Mutating a minibinder against a colicin D immunity protein domain

The target was a bacterial protein containing a colicin D immunity protein domain. Its binding site combined a partly hydrophobic helical surface with an acidic stretch that ran into a loop.

Target sequence: MRPARSESMSNDVADYVGLIRAFTSGKISARRFEEQYMAMFKAATRHFPEPIYEILNDLFLDCDEYVADPDLRDEDDLDDQQLHERATQALTKLETGPTTN

Starting minibinder, 93 residues: PYYELLAERIRSNRSARRRFSRRVALIARRLGGEASEEEVEEILKRILERYGEKFFPEIPESDEELERALEEAMSQKEFYILLEEVVEEALAQ

Every structure and binding outcome described here was computed rather than measured.

At the start, the binder's arginine-rich helix 2 faced the target's Glu34, Asp64, Asp74 and Asp77, while its helix 5 lay against the target's Met38, Phe41, Lys42 and Phe60. Each mutant carried a change in the binder and was compared with its parent, the best design up to that point.

Glu84Arg was predicted to diminish binding sharply. The glutamate, in helix 5, had rested against target Lys42 and formed a salt bridge with it. With arginine, the binder could not be placed reliably on the target, plausibly because an attraction had become a repulsion between positive charges.

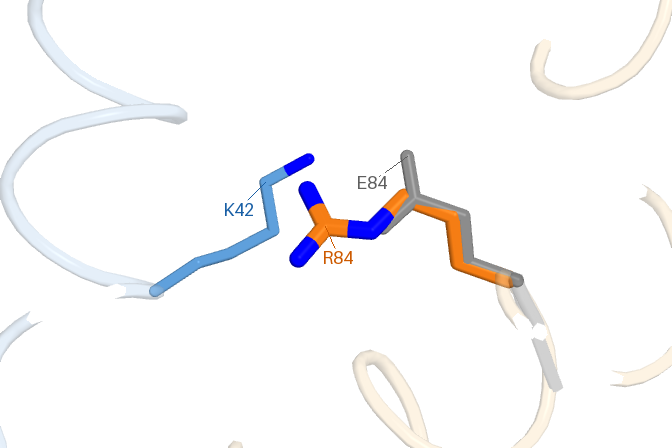
Glu84Arg overlaid on the parent's pose near target Lys42, with the old side chain gray, the new one orange and the target residue blue. Only one of the repeated predictions is pictured each time, with dashes for its possible hydrogen bonds; only those that persist from model to model count as bonds in the text.

Leu26Phe diminished predicted binding. The leucine in helix 2 had made a hydrophobic contact with target Val67, whereas the mutant gave no dependable complex. A rigid aromatic ring may have been hard to accommodate among the acidic residues surrounding that valine.

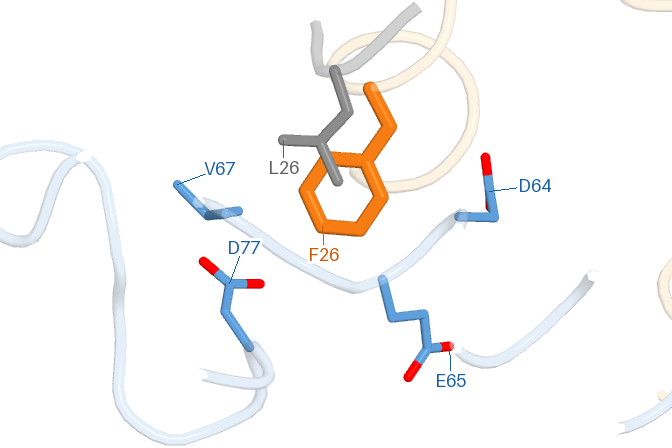
Leu26Phe with target Asp64, Glu65, Val67 and Asp77.

Arg19Lys left predicted binding essentially unchanged and was not kept. This helix 2 arginine had only grazed target Glu65, and the lysine made no consistent contact. With the charge preserved, there was probably little to lose.

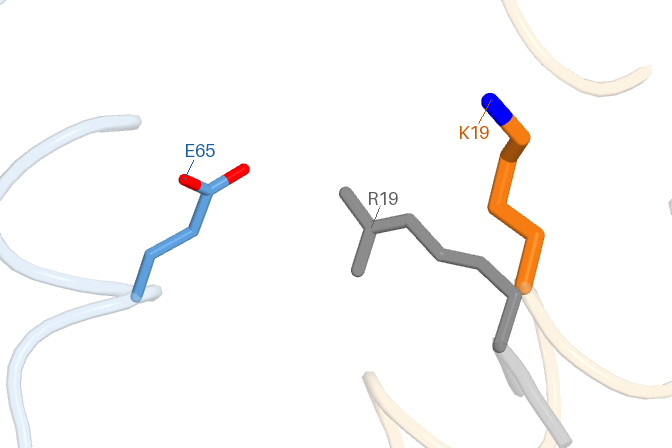
Arg19Lys beside target Glu65.

Ser75Trp made no appreciable difference to predicted binding, so the starting design remained the parent. The helix 4 serine had hydrogen-bonded through its backbone to target Asn57. Tryptophan retained that bond, added one to target Asp58 and lay across target Tyr53, Glu54, Asn57 and Leu61. Meanwhile, binder Tyr80 gained a hydrogen bond to target Asp64 but lost contact with target Lys42. A broader footprint did not by itself make a better design.

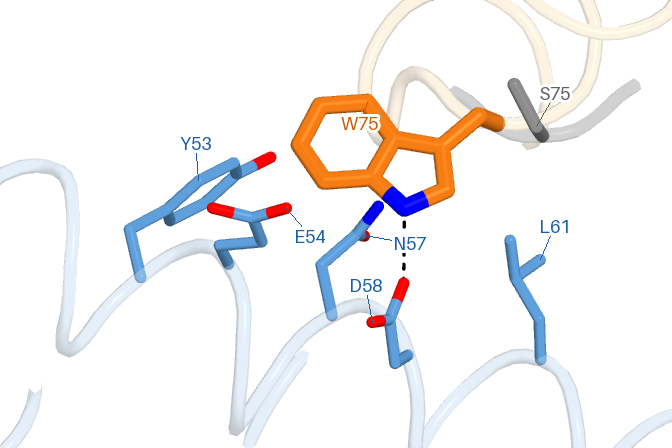
Ser75Trp with target Tyr53, Glu54, Asn57, Asp58 and Leu61.

With Glu84Gly, predicted binding was greatly diminished. Glycine had no side chain to replace the salt bridge to target Lys42, and no trustworthy binding mode emerged. Losing the acid thus seemed harmful even without a charge reversal, although glycine might also have destabilized helix 5.

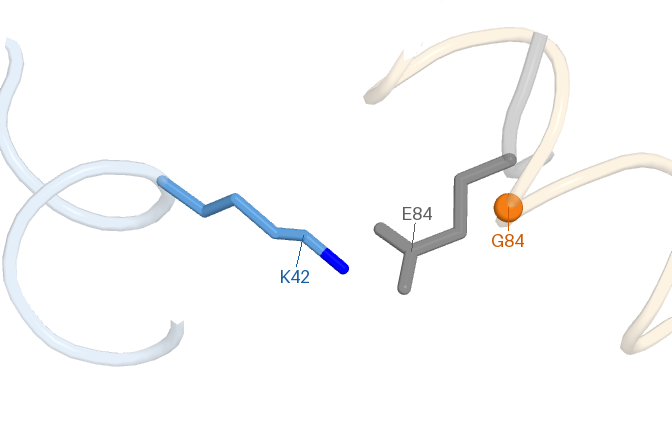
Glu84Gly next to target Lys42.

Arg22Lys was predicted to boost binding, and this mutant became the parent. At this helix 2 position, both arginine and lysine formed salt bridges with Asp74 and Asp77 in the target's loop. A positive charge suited that acidic patch, but the unchanged contacts did not explain the gain.

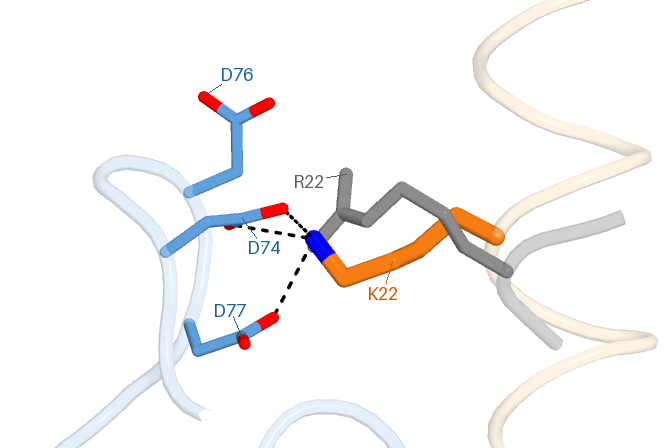
Arg22Lys with target Asp74, Asp76 and Asp77.

Leu26Lys gave a large boost to predicted binding and was carried forward. In place of the leucine's contact with target Val67, lysine formed a salt bridge with target Glu34, leaned against target Asp64 and hydrogen-bonded to the target backbone at Cys63, Asp64 and Tyr66. A flexible chain ending in a positive hydrogen-bond donor probably suited this oxygen-rich surface better than either leucine or phenylalanine.

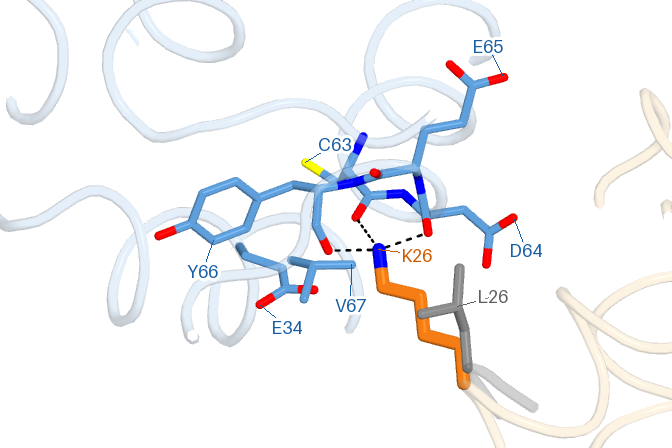
Leu26Lys among target Glu34, Cys63, Asp64, Glu65, Tyr66 and Val67.

Tyr80Trp was predicted to diminish binding. The helix 5 tyrosine had nestled against target Met38, Lys42 and Phe60. Tryptophan kept the methionine and phenylalanine contacts but lost the lysine, instead touching and hydrogen-bonding to target Asp64. Binder Arg23 also settled against that aspartate. The additions apparently did not make up for the tyrosine's fit.

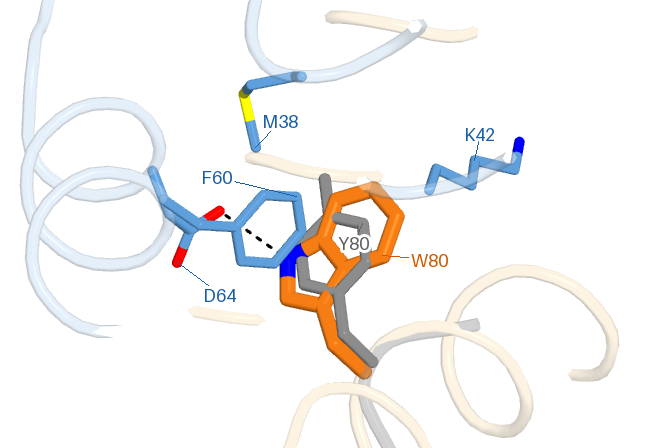
Tyr80Trp with target Met38, Lys42, Phe60 and Asp64.

Arg23Tyr severely diminished modelled binding. The helix 2 arginine had formed a salt bridge with target Asp64, and the mutant's position on the target was uncertain. A neutral ring could not reproduce that charge pairing, which was the likely cost.

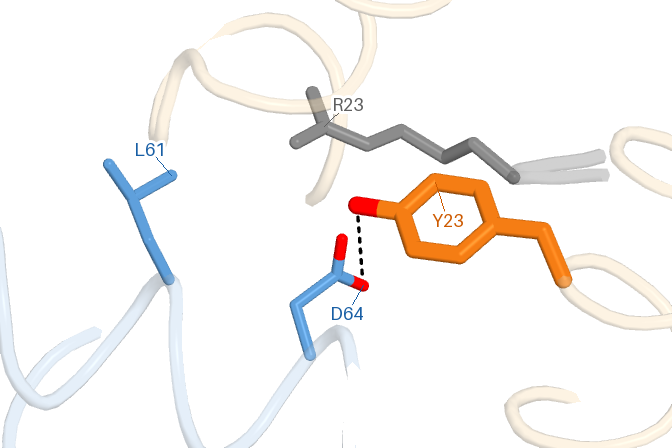
Arg23Tyr near target Leu61 and Asp64.

For Ile81Tyr, the prediction was much diminished binding. The helix 5 isoleucine had sat against target Lys42. Tyrosine kept that contact and even added a hydrogen bond to the lysine's backbone, so the contacts left this result unexplained.

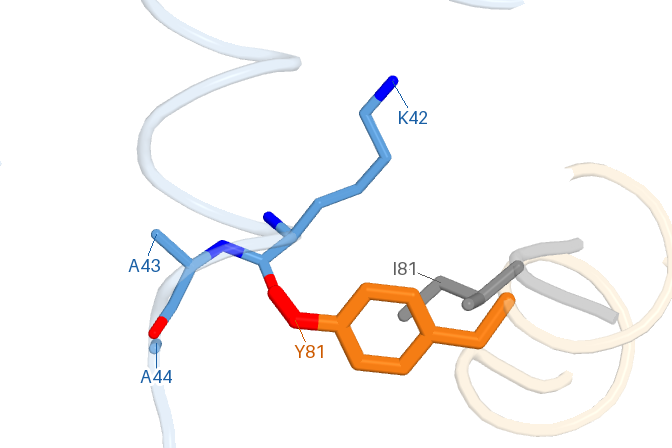
Ile81Tyr with target Lys42, Ala43 and Ala44.

Glu84Ile was expected to diminish binding greatly. The salt bridge to target Lys42 gave way to a glancing contact, and binder Tyr80 lost its hold on the same lysine. Binder Glu71 also came close to the like-charged target Glu65. Since isoleucine is more compatible with a helix than glycine, this strengthened the case that the missing charge mattered.

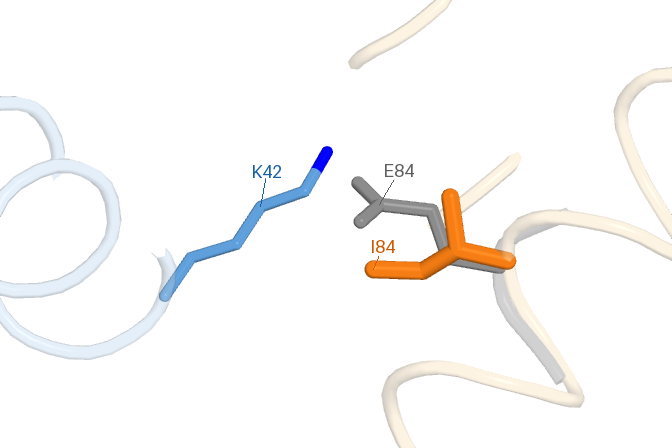
Glu84Ile beside target Lys42.

Ile81Glu strongly diminished predicted binding. Where isoleucine had contacted target Lys42, the mutant yielded no convincing bound arrangement. An acid near a lysine can look attractive, but this position may have needed a well-shaped nonpolar surface against the lysine's hydrocarbon stem.

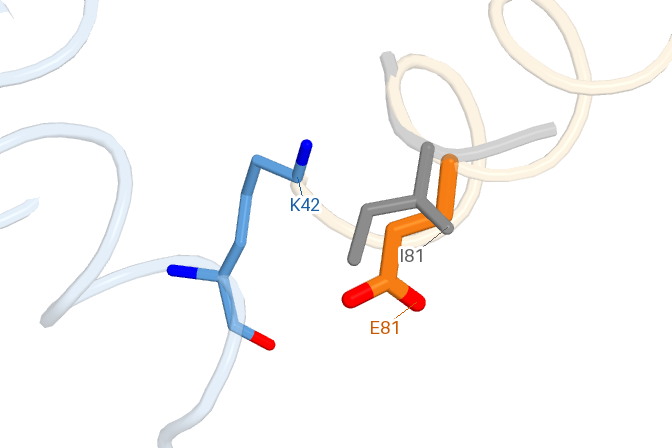
Ile81Glu next to target Lys42.

Glu84Asp was predicted to diminish binding, though less drastically than the other mutations there. Aspartate preserved the salt bridge and rested against target Lys42. Elsewhere, binder Arg19 paired with target Asp64 and binder Ser75 touched target Leu61, while binder Arg18 lost its salt bridge to target Asp76. Keeping the charge probably limited the damage, but the shorter side chain may have shifted the binder.

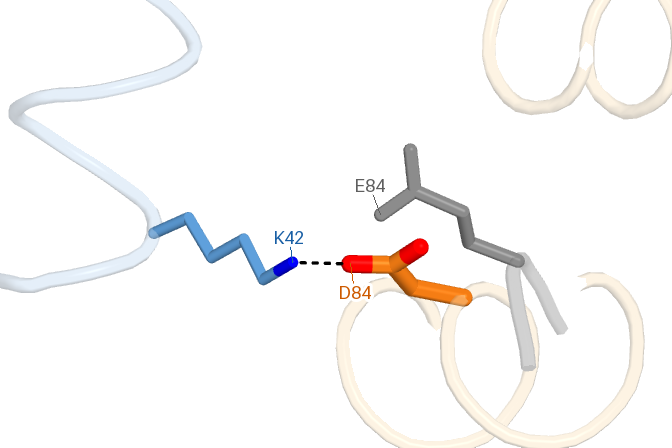
Glu84Asp with target Lys42.

Ser75Glu boosted predicted binding and joined the two lysine mutations in the parent. Glutamate kept the backbone hydrogen bond to target Asn57 and added contact with target Leu61. In helix 2, binder Arg23 came to rest against target Asp64, and binder Lys26 gained a salt bridge to target Glu65. Tryptophan had also reached the leucine without benefit, so the gain may have come from these wider adjustments.

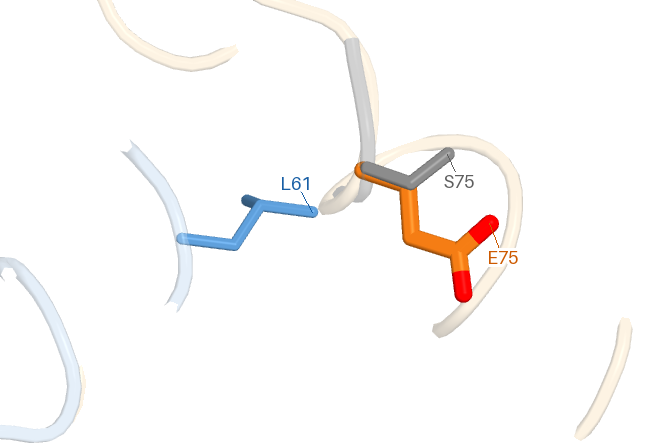
Ser75Glu beside target Leu61.

With Ile81Ala, binding was predicted to diminish steeply. The side chain that had met target Lys42 was cut to a methyl group, and no reliable complex was obtained. Together with the tyrosine and glutamate results, this suggested that isoleucine's shape and hydrophobicity both mattered.

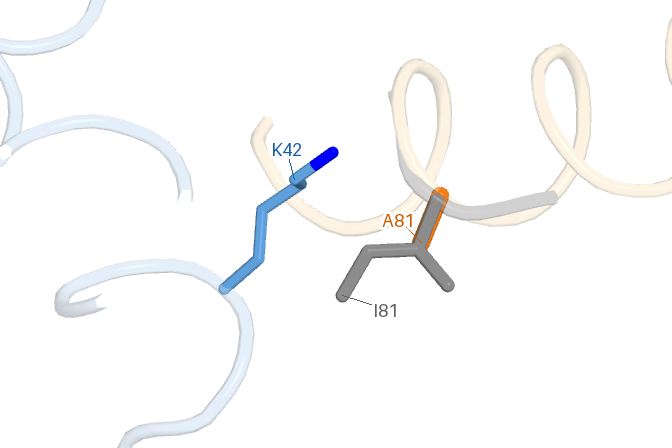
Ile81Ala near target Lys42.

Tyr80Trp, repeated in the parent that now carried Glu75, greatly diminished predicted binding. Tryptophan again stayed against target Met38 and Phe60, lost target Lys42 and hydrogen-bonded to target Asp64. Binder Lys26 engaged target Glu65 more extensively, and binder Arg29 touched target Leu72. A loss in both backgrounds suggested that the smaller tyrosine ring fitted this patch better.

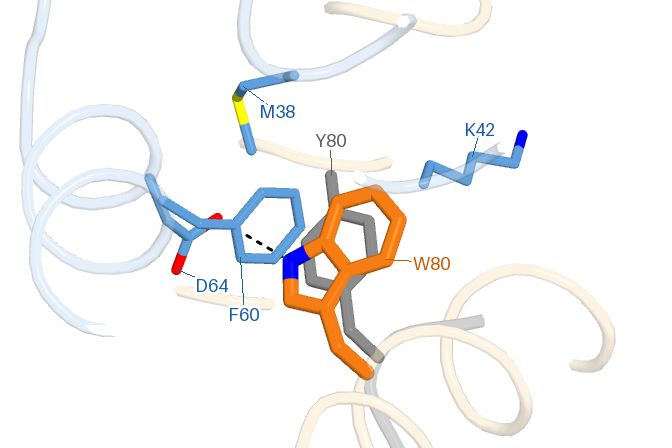
Tyr80Trp among target Met38, Lys42, Phe60 and Asp64.

Lys77Tyr was predicted to diminish binding. The helix 5 lysine had lain along target Phe41 and Lys42 and hydrogen-bonded to the target backbone at Phe41 and Ala44. Tyrosine lost those bonds, although it extended its contacts to target Arg46 and Phe60. Binder Tyr80 also came away from target Met38 and Lys42, so the new ring probably both sacrificed a polar anchor and disturbed its neighbor.

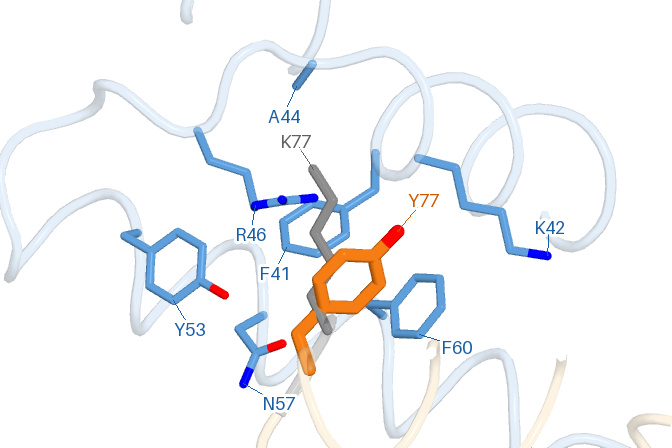
Lys77Tyr with target Phe41, Lys42, Ala44, Arg46, Tyr53, Asn57 and Phe60.

The reversion Lys22Arg left predicted binding about level, and lysine was retained. In this parent it formed salt bridges with target Asp74, Asp76 and Asp77, and arginine exchanged the Asp76 partner for target Glu65. Binder Lys26 also moved against that glutamate and lost its hydrogen bond to the backbone of target Asp64. Lysine's earlier advantage therefore seemed to depend on the surrounding sequence.

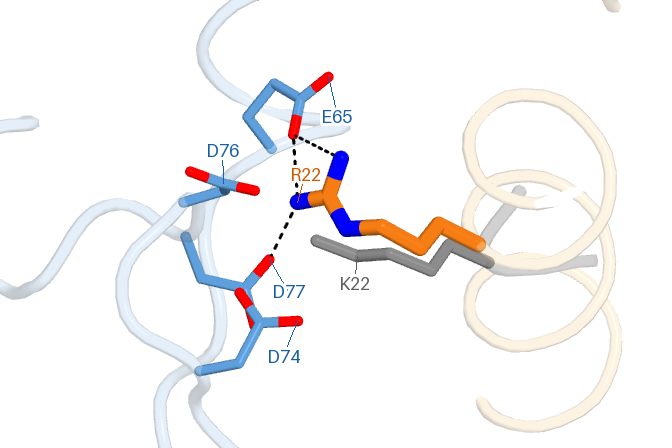
Lys22Arg with target Glu65, Asp74, Asp76 and Asp77.

Arg18Lys diminished modelled binding. Both side chains formed salt bridges from helix 2 to target Asp74 and Asp76, but their neighbors rearranged. Binder Lys22 and Lys26 lost salt bridges to target Asp76 and Glu65, respectively, and binder Arg23 no longer pressed against target Asp64. New contacts from binder Lys26 to target Asp64 and Tyr66, and from binder Arg29 to target Leu72, apparently did not compensate. Arginine's longer reach may have kept the helix better aligned.

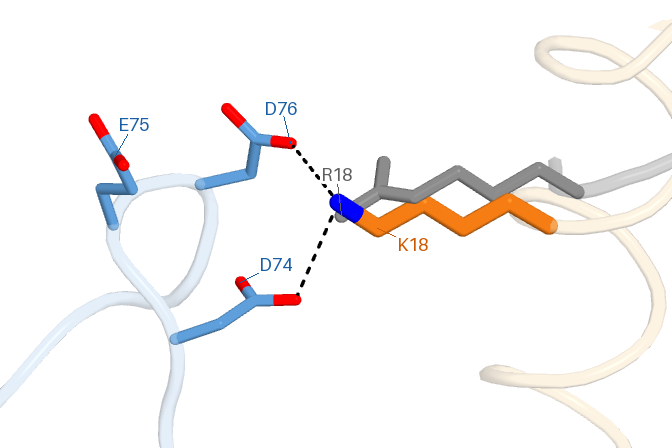
Arg18Lys with the target's Asp74, Glu75 and Asp76.

The best design overall was Arg22Lys + Leu26Lys + Ser75Glu. It was predicted to bind far better than the starting design, and its interface was modelled with confidence.

Final sequence: PYYELLAERIRSNRSARRRFSKRVAKIARRLGGEASEEEVEEILKRILERYGEKFFPEIPESDEELERALEEAMEQKEFYILLEEVVEEALAQ

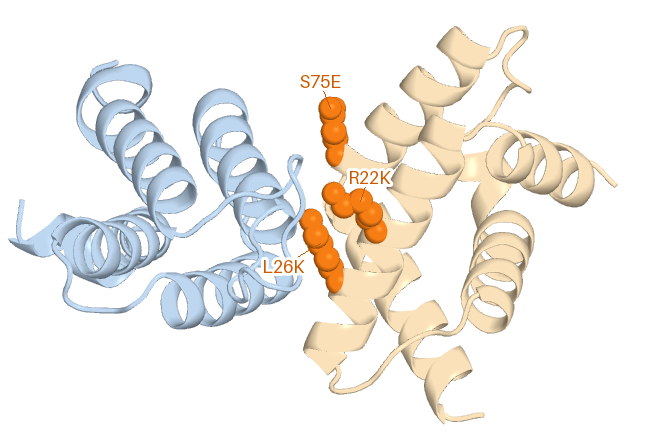
The final complex, with the target pale blue, the binder pale orange and the side chains of Arg22Lys + Leu26Lys + Ser75Glu as orange spheres.

Against the target's acidic stretch, the predictions favored a positively charged face on binder helix 2. Arg18 and a lysine or arginine at 22 engaged the aspartates of the target loop, while Arg23 and the unmutated Arg30 held target Asp64. The largest gain came from lysine at 26, whose partners varied between models and were finally target Glu65, Asp77 and the backbone of Asp64. Aromatic replacements at 23 and 26 were disfavored, as was lysine at 18.

On binder helix 5, the predictions favored a close fit around target Lys42: lysine at 77 to bond with the nearby target backbone, tyrosine at 80 for the hydrophobic patch, isoleucine at 81 for nonpolar contact and glutamate at 84 for the salt bridge. Glutamate was also the preferred residue among those tried at 75 in helix 4. The changes to avoid, according to the predictions, were removing, reversing or shortening the acid at 84, shrinking, enlarging or charging the side chain at 81, and adding aromatic bulk at 77 or 80, even where it brought new contacts.